# Antibody Fv mutations against 7,8-dihydroneopterin aldolase

Target, 7,8-dihydroneopterin aldolase: MNDKIFLEGMRFYGYHGVLEAENEIGQIFLVDIYLTLDLKDAGESDSVFETVNYADVYEDVKEIMEGTPVNLLEHLAEHIAKRINSHYNRVMETRVRITKENPPIPGHYKGVGIEITRVNQS

Starting Fv, with heavy (HC) and light (LC) chains each numbered sequentially: VH: EVQLQQSGAEIVRSGASVKLSCAASGFITTNFQMHWVKQRPEQGLEWIGWIVPEIGYAAYAPKFQGKATMTADTSSNTAYLQLSRLTSEDTAVYFCNGLELITEDELYRYWGQGTTLTVSS VL: DVLMTQTPLSLPVSLGDQASISCRSSQSHVSINGNYFLEWYLQKPGQSPKLLIYKVSNRDSGVPDRFSGSGSGTDFTLKISRVEAEDLGVYYCFQLRKKQGTFGGGTKLEIK

Predicted complex (target, then binder):
Amino acid sequence: MNDKIFLEGMRFYGYHGVLEAENEIGQIFLVDIYLTLDLKDAGESDSVFETVNYADVYEDVKEIMEGTPVNLLEHLAEHIAKRINSHYNRVMETRVRITKENPPIPGHYKGVGIEITRVNQS
Amino acid sequence: EVQLQQSGAEIVRSGASVKLSCAASGFITTNFQMHWVKQRPEQGLEWIGWIVPEIGYAAYAPKFQGKATMTADTSSNTAYLQLSRLTSEDTAVYFCNGLELITEDELYRYWGQGTTLTVSS
Amino acid sequence: DVLMTQTPLSLPVSLGDQASISCRSSQSHVSINGNYFLEWYLQKPGQSPKLLIYKVSNRDSGVPDRFSGSGSGTDFTLKISRVEAEDLGVYYCFQLRKKQGTFGGGTKLEIK
């Protein structure tokens, strides 16, 4: 299955991280989400009941990203993937990418981040 | 190299609203914070709040909730401070102040020249 | 609702004296062992504030080494080892923590 719904370039201000600058000053986190599911029935029927509402997915992601700060991006991404896989039975697989574009870390880069993929086993 | 240019002095009647501006020039990162600071005549500095112009995320001091509204326009790199229901207590100089954190040990602050607001009866 | 209490409110000195200004936060942050984003500013009449010290003890670029900052927890100190005429004005501490910024009440450094 290669059909996907995606939400790219979501931006949230958060205080996640292990550095004091991250916890006290905060920063913008970039989140990209790719949901693998079968889109054939929705495409054929033009029915909103045969797909996943990406506005609802956005609110799930927002709740986690704007919630209580955590230490690791891996923990955020795991929480997001678990939330999506449990809330949306049609989703077969969730891929989550979280990027710090301007972390308070020395170096010359476009950003640092992590990406995970979690199969829905519900 | 970042410079903050504030709008000119204002004289406004009690009960009205006013909108002050602060334009940033030069390069800033997306995490740049614009802070607003009030100073009444011969008084100390009061922190109003800050906004991240890139995404509009803002925080206010409790004293200024309902009085102040911060907005930003990323296309012009301009932050705005709106003050409502003006009273004589709002007569002050208002500063914008930029915060840019590059690393844990590399922090930059930029100050505007201040805007004098006079609230007339 | 963090308060920053500065003492003294006025600090008369002779040029060449040492000066010490204290700033106390009303609230300690247990998990971090202090308020790491604590700054010191000098404001001269008719001017915008100027950053002297950031993160408790780091001097801003161009600030003379006669200025030093120290402290942890709730108690922070700015010291001037030899006061010069250009150092006169009002000093403020500032803390940014948990989305909130707070200035101290100010300390006027003036000639006896």

Every effect described here was judged from a predicted interface, so both the structures and the outcomes were computed rather than measured.

## LC Y36->L

LC Y36->L left predicted binding essentially unchanged. The tyrosine, in CDR-L1, had no consistent contact with the target, whereas the leucine lay against target E20. That added contact brought no evident benefit, and the starting design remained the running best.

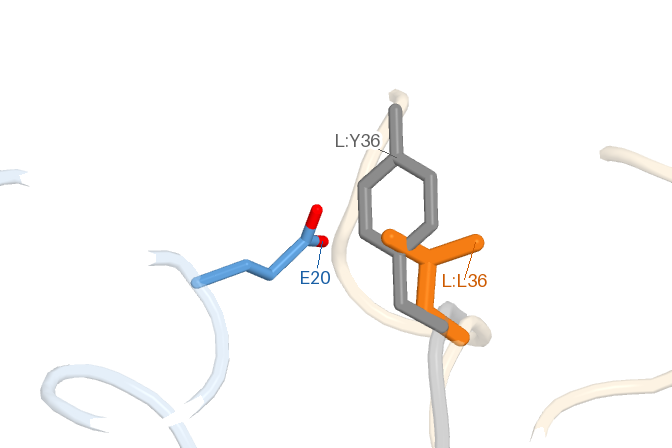
LC Y36->L beside target E20, with the old side chain in gray, the new one in orange and the target in blue. In every panel, a dashed line is a polar contact in that particular model; the text follows the consensus of the predictions, so the two can differ.

## HC L101->R

The HC L101->R candidate was predicted to bind more weakly. In CDR-H3, the leucine rested on a nonpolar patch formed by target A21, I25 and P104. Arginine reached the same residues and added hydrogen bonds to the backbone of target N102 and P103, but LC L96 lost contact with target I25. The new bonds may not have repaid the cost of placing a charge in hydrophobic surroundings.

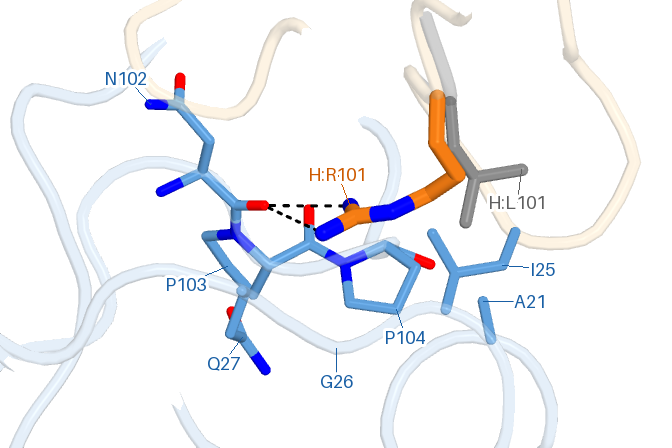
HC L101->R among target A21, I25, N102, P103 and P104.

## HC T29->N

HC T29->N gave a predicted gain and became the running best. The contacts at this CDR-H1 position did not explain it, since threonine and asparagine both only grazed target N102. The visible difference lay in CDR-L3, where LC R97 and LC K98 formed salt bridges with target E24, so any benefit may have been indirect.

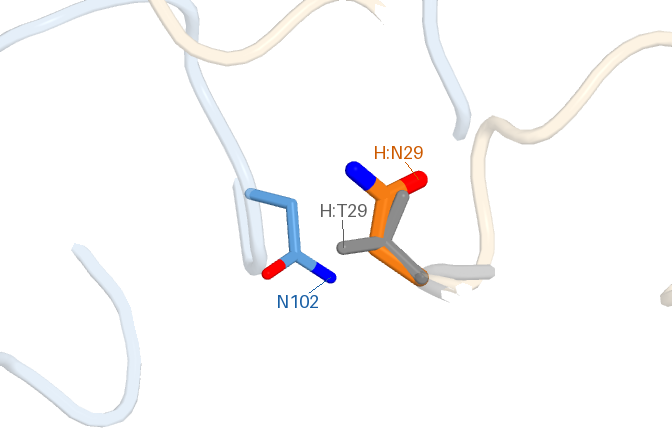
HC T29->N next to target N102.

## HC Y57->W + LC N33->H + LC K98->N

A large predicted loss followed HC Y57->W + LC N33->H + LC K98->N. In CDR-H2, tryptophan met target Y13 as tyrosine had. In CDR-L1, LC N33 had used its backbone to hydrogen-bond to target E20, while histidine leaned on that residue and bonded to the backbone of target V18.

LC K98 had touched target Y15, bonded to the backbone of target N23 and E24, and paired with the charge of E24. The shorter, neutral asparagine held none of these contacts. LC K99 took over at target Y15, and LC L96 came away from target I25. This candidate alone could not show which mutation was responsible.

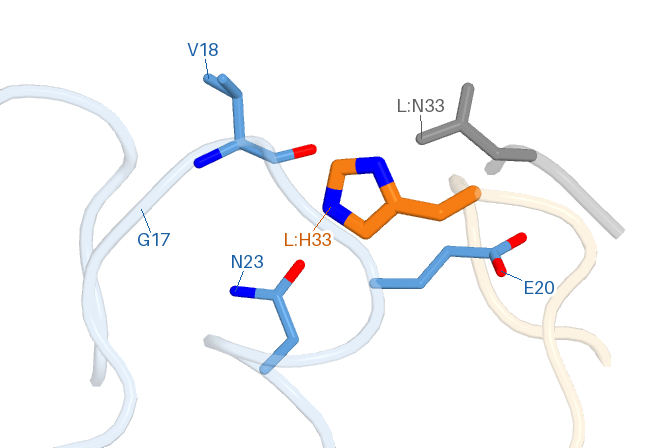
LC N33->H with target G17, V18, E20 and N23, the previous binder superimposed on the new pose.

## HC Y57->W

On its own, HC Y57->W was predicted to bind much more weakly than the running best. The larger ring still contacted target Y13, but LC K98 lost its hydrogen bonds to the backbone of target N23 and E24 and ceded target Y15 to LC K99. The extra bulk may have disturbed how CDR-L3 sat on the target. This mutation was therefore sufficient for a large loss, which left the effects of LC N33->H and LC K98->N unresolved.

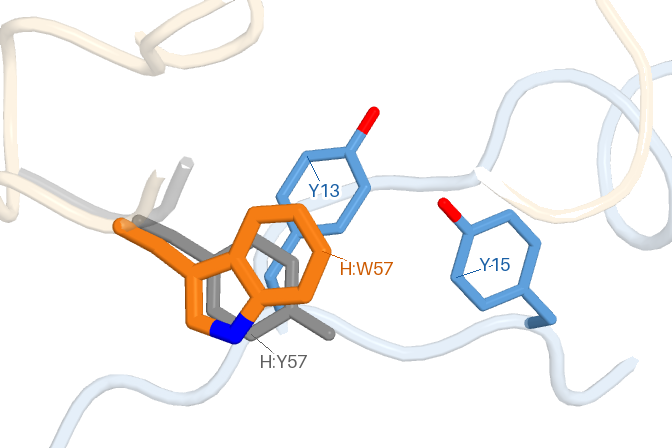
HC Y57->W with target Y13 and Y15.

## LC G34->E

LC G34->E produced a predicted loss. Both residues made only marginal contact with target E20, but the neighboring LC S31, I32 and N33 all lost their hydrogen bonds to it. Glycine may allow a turn that points the CDR-L1 backbone toward this carboxylate. A glutamate could distort that turn as well as bring a repelling charge.

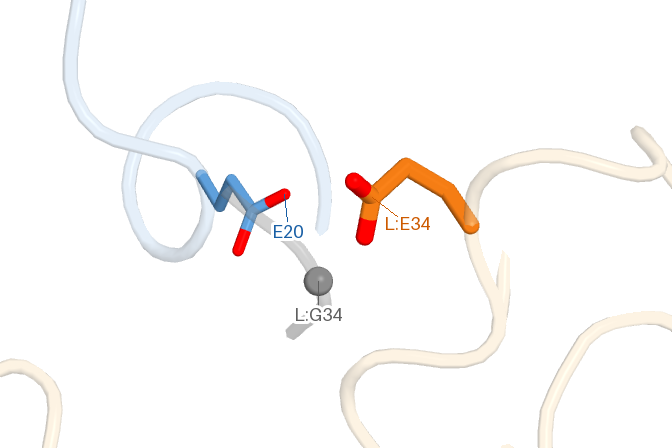
LC G34->E near target E20, with the previous binder overlaid on the new pose.

## HC N31->Q + HC E104->G + LC F37->Y

Together, HC N31->Q + HC E104->G + LC F37->Y caused a large predicted loss. In CDR-H1, glutamine kept the hydrogen bond to the backbone of target I28, but not the one to target N102 or the contact with target Q27. In CDR-H3, glycine removed the side chain that had bonded to the backbone of target E20 and A21. These residues begin a helix, where exposed amides typically suit a carboxylate.

In CDR-L1, tyrosine retained target A21, E24 and I25 but lost E20. Elsewhere, HC T30, L99 and L101 lost their respective interactions with target N102, I25 and P104. The loss could not be assigned to any one mutation.

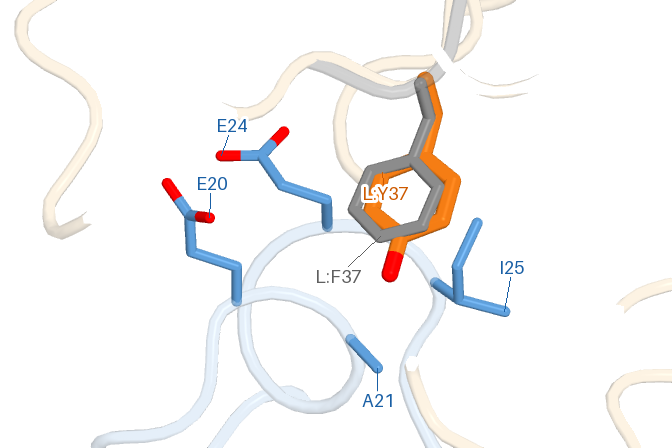
LC F37->Y with target E20, A21, E24 and I25.

## HC N31->P + HC I55->G + LC N33->T

The candidate carrying HC N31->P + HC I55->G + LC N33->T was predicted to bind more weakly. Proline sat against target I28 and N102 but could not reproduce asparagine's hydrogen bonds to their backbone. In CDR-H2, glycine gave up isoleucine's contacts with target R11, Y13 and I28. Threonine still hydrogen-bonded to target E20, although LC I32 no longer did.

HC Y57 picked up target F12 and the backbone of R11, while HC T30 lost its bond to target N102 and HC V52 left target I28. HC E54 also came near the like charge of target E101. Lost packing, lost hydrogen bonds and repulsion could all have contributed.

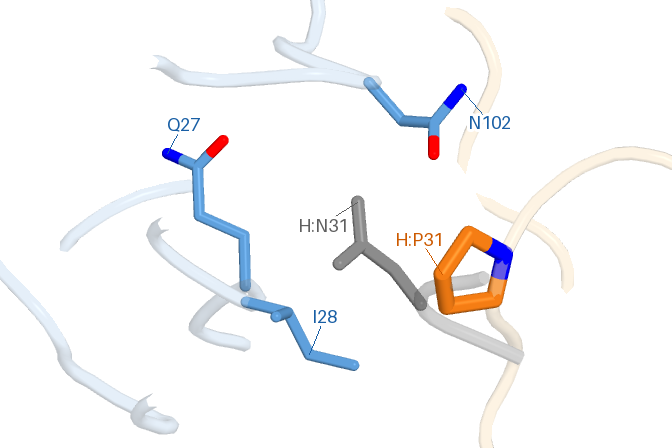
HC N31->P with target Q27, I28 and N102.

## LC F37->W

LC F37->W led to a predicted loss. Phenylalanine had covered target E20, A21, E24 and I25, and tryptophan, like tyrosine earlier, kept all but E20. The backbones of LC I32 and N33 stopped bonding to target E20, which now lay close to the similarly charged HC E104. The salt bridge from LC K98 to target E24 also disappeared. A larger ring probably fitted this helix face less well.

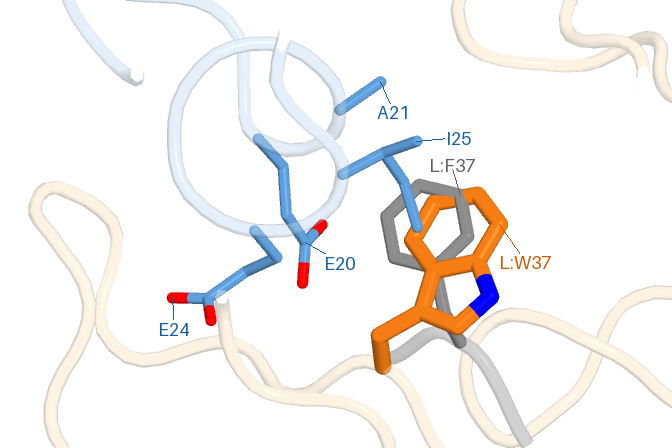
LC F37->W against target E20, A21, E24 and I25.

## HC N31->I

With HC N31->I, the Fv was predicted to bind more weakly. Asparagine had contacted target Q27 and bonded to the backbone of target I28 and N102, whereas isoleucine found no lasting partner. HC T30 lost its bond to target N102, HC L101 lost target A21, and HC E54 approached target E101. Alongside the glutamine and proline variants, this suggested that the site suits a short amide able to reach both stretches of backbone.

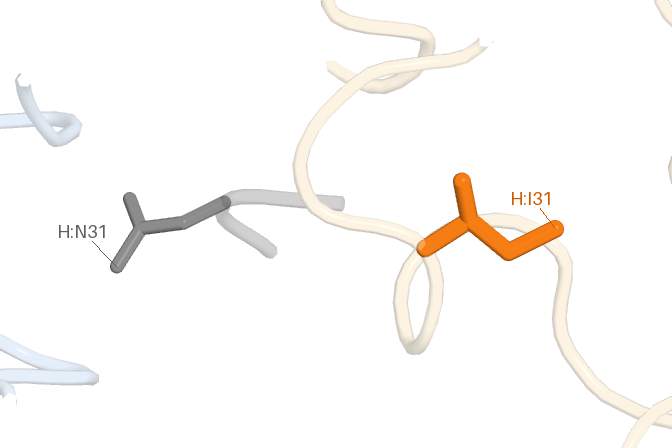
HC N31->I with the previous binder superimposed on the new pose and no target residue within drawing range.

## HC T30->S + LC I32->K + LC K98->R

The combination HC T30->S + LC I32->K + LC K98->R was predicted to bind more tightly and became the running best. Serine preserved the CDR-H1 hydrogen bond to target N102. In CDR-L1, lysine kept the bond from its own backbone to target E20 and added hydrogen bonds to target N23, N71 and the backbone of G17, which isoleucine's side chain could not make.

In CDR-L3, arginine retained the contact with target Y15 and the bonds to the backbone of target N23 and E24. It lay against E24 without the former salt bridge, and LC R97 also settled against that residue. The new bonds from LC K32 were a plausible source of the gain, but no candidate isolated them.

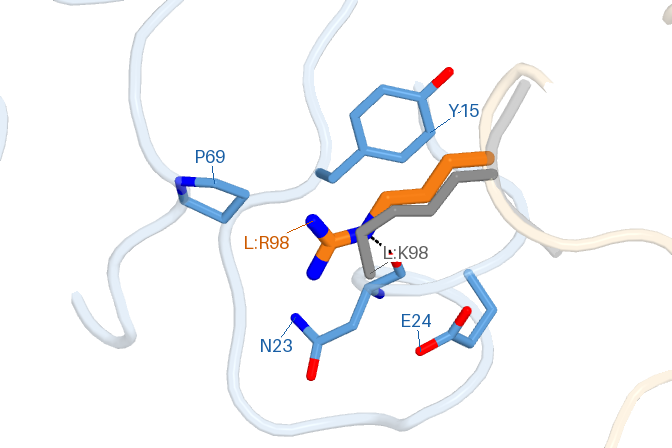
LC K98->R with target Y15, N23, E24 and P69.

## LC R98->L

LC R98->L brought a predicted loss. Leucine kept a hydrogen bond from its backbone to target E24, but lost the packing against target Y15 and E24 and the bond to target N23. LC K32 also let go of target G17 and N71, and HC L101 of target A21. New contacts from LC K99 to target Y15, and from LC K32 and N35 to target E20, did not compensate. The position appeared to suit a long, basic side chain that can both pack and donate hydrogen bonds.

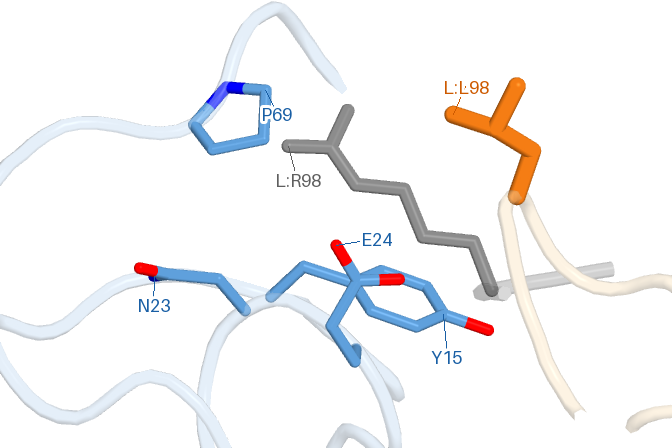
LC R98->L with target Y15, N23, E24 and P69.

## HC E54->D

Predicted binding held steady with HC E54->D. At this CDR-H2 position, both acids formed a salt bridge with target R11 and touched target I28, so side-chain length seemed to matter little. The running best kept its glutamate.

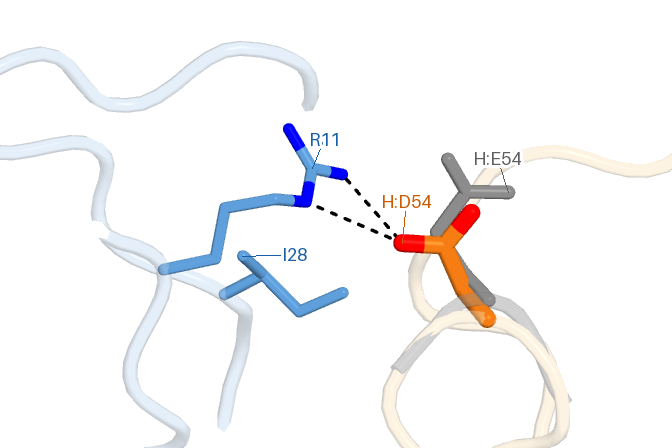
HC E54->D beside target R11 and I28.

## HC N29->D

HC N29->D made no appreciable difference to predicted binding and was not carried forward. In the running best, asparagine rested against target N102, while aspartate only brushed it. That contact was probably a minor one.

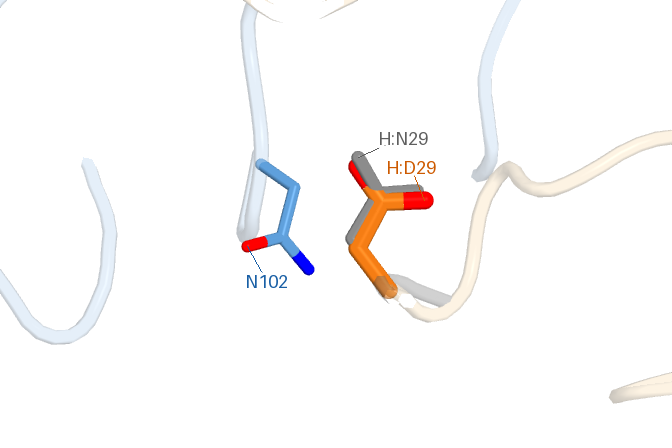
HC N29->D next to target N102.

## The final design and what the predictions favored

The best design overall carried HC T29->N + HC T30->S + LC I32->K + LC K98->R. It was predicted to bind more tightly than the starting Fv, and its interface was modelled with confidence.

Final Fv: VH: EVQLQQSGAEIVRSGASVKLSCAASGFINSNFQMHWVKQRPEQGLEWIGWIVPEIGYAAYAPKFQGKATMTADTSSNTAYLQLSRLTSEDTAVYFCNGLELITEDELYRYWGQGTTLTVSS VL: DVLMTQTPLSLPVSLGDQASISCRSSQSHVSKNGNYFLEWYLQKPGQSPKLLIYKVSNRDSGVPDRFSGSGSGTDFTLKISRVEAEDLGVYYCFQLRRKQGTFGGGTKLEIK

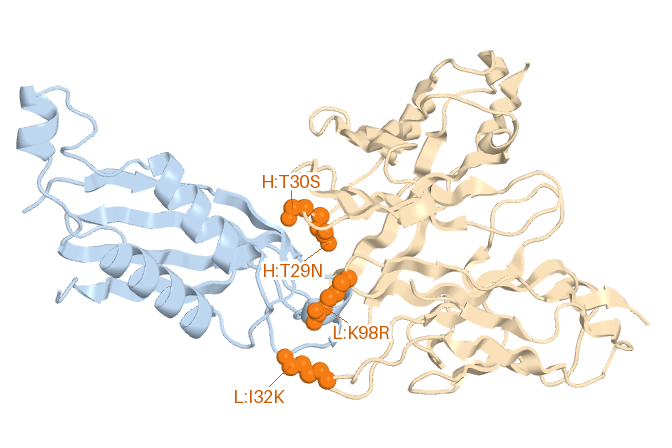
The whole final complex, with the target in pale blue, the binder in pale orange and side chains that differ from the start as orange spheres.

The predictions favored closely fitted hydrophobic side chains in two areas: HC W50, V52, I55 and Y57 around target Y13 and I28, and HC L99, HC L101, LC F37 and LC L96 around target I25. Among the polar contacts, they favored a short amide at HC 31 for the backbone of target I28 and N102, and a CDR-L1 loop with glycine at LC 34 hydrogen-bonding to target E20. Long, basic residues at LC 97 and 98 suited target E24.

The best model also placed lysine at LC 32 near target G17, N23 and N71, a small hydroxyl side chain at HC 30 by target N102, and glutamate at HC 104 by the backbone of target E20 and A21, though none of these was tested alone. Either acid served at HC 54 opposite target R11, as did asparagine or aspartate at HC 29.

The predictions disfavored tryptophan at HC 57 or LC 37, arginine at HC 101, glutamate at LC 34, and aliphatic replacements for the hydrogen-bonding side chains at HC 31 and LC 98.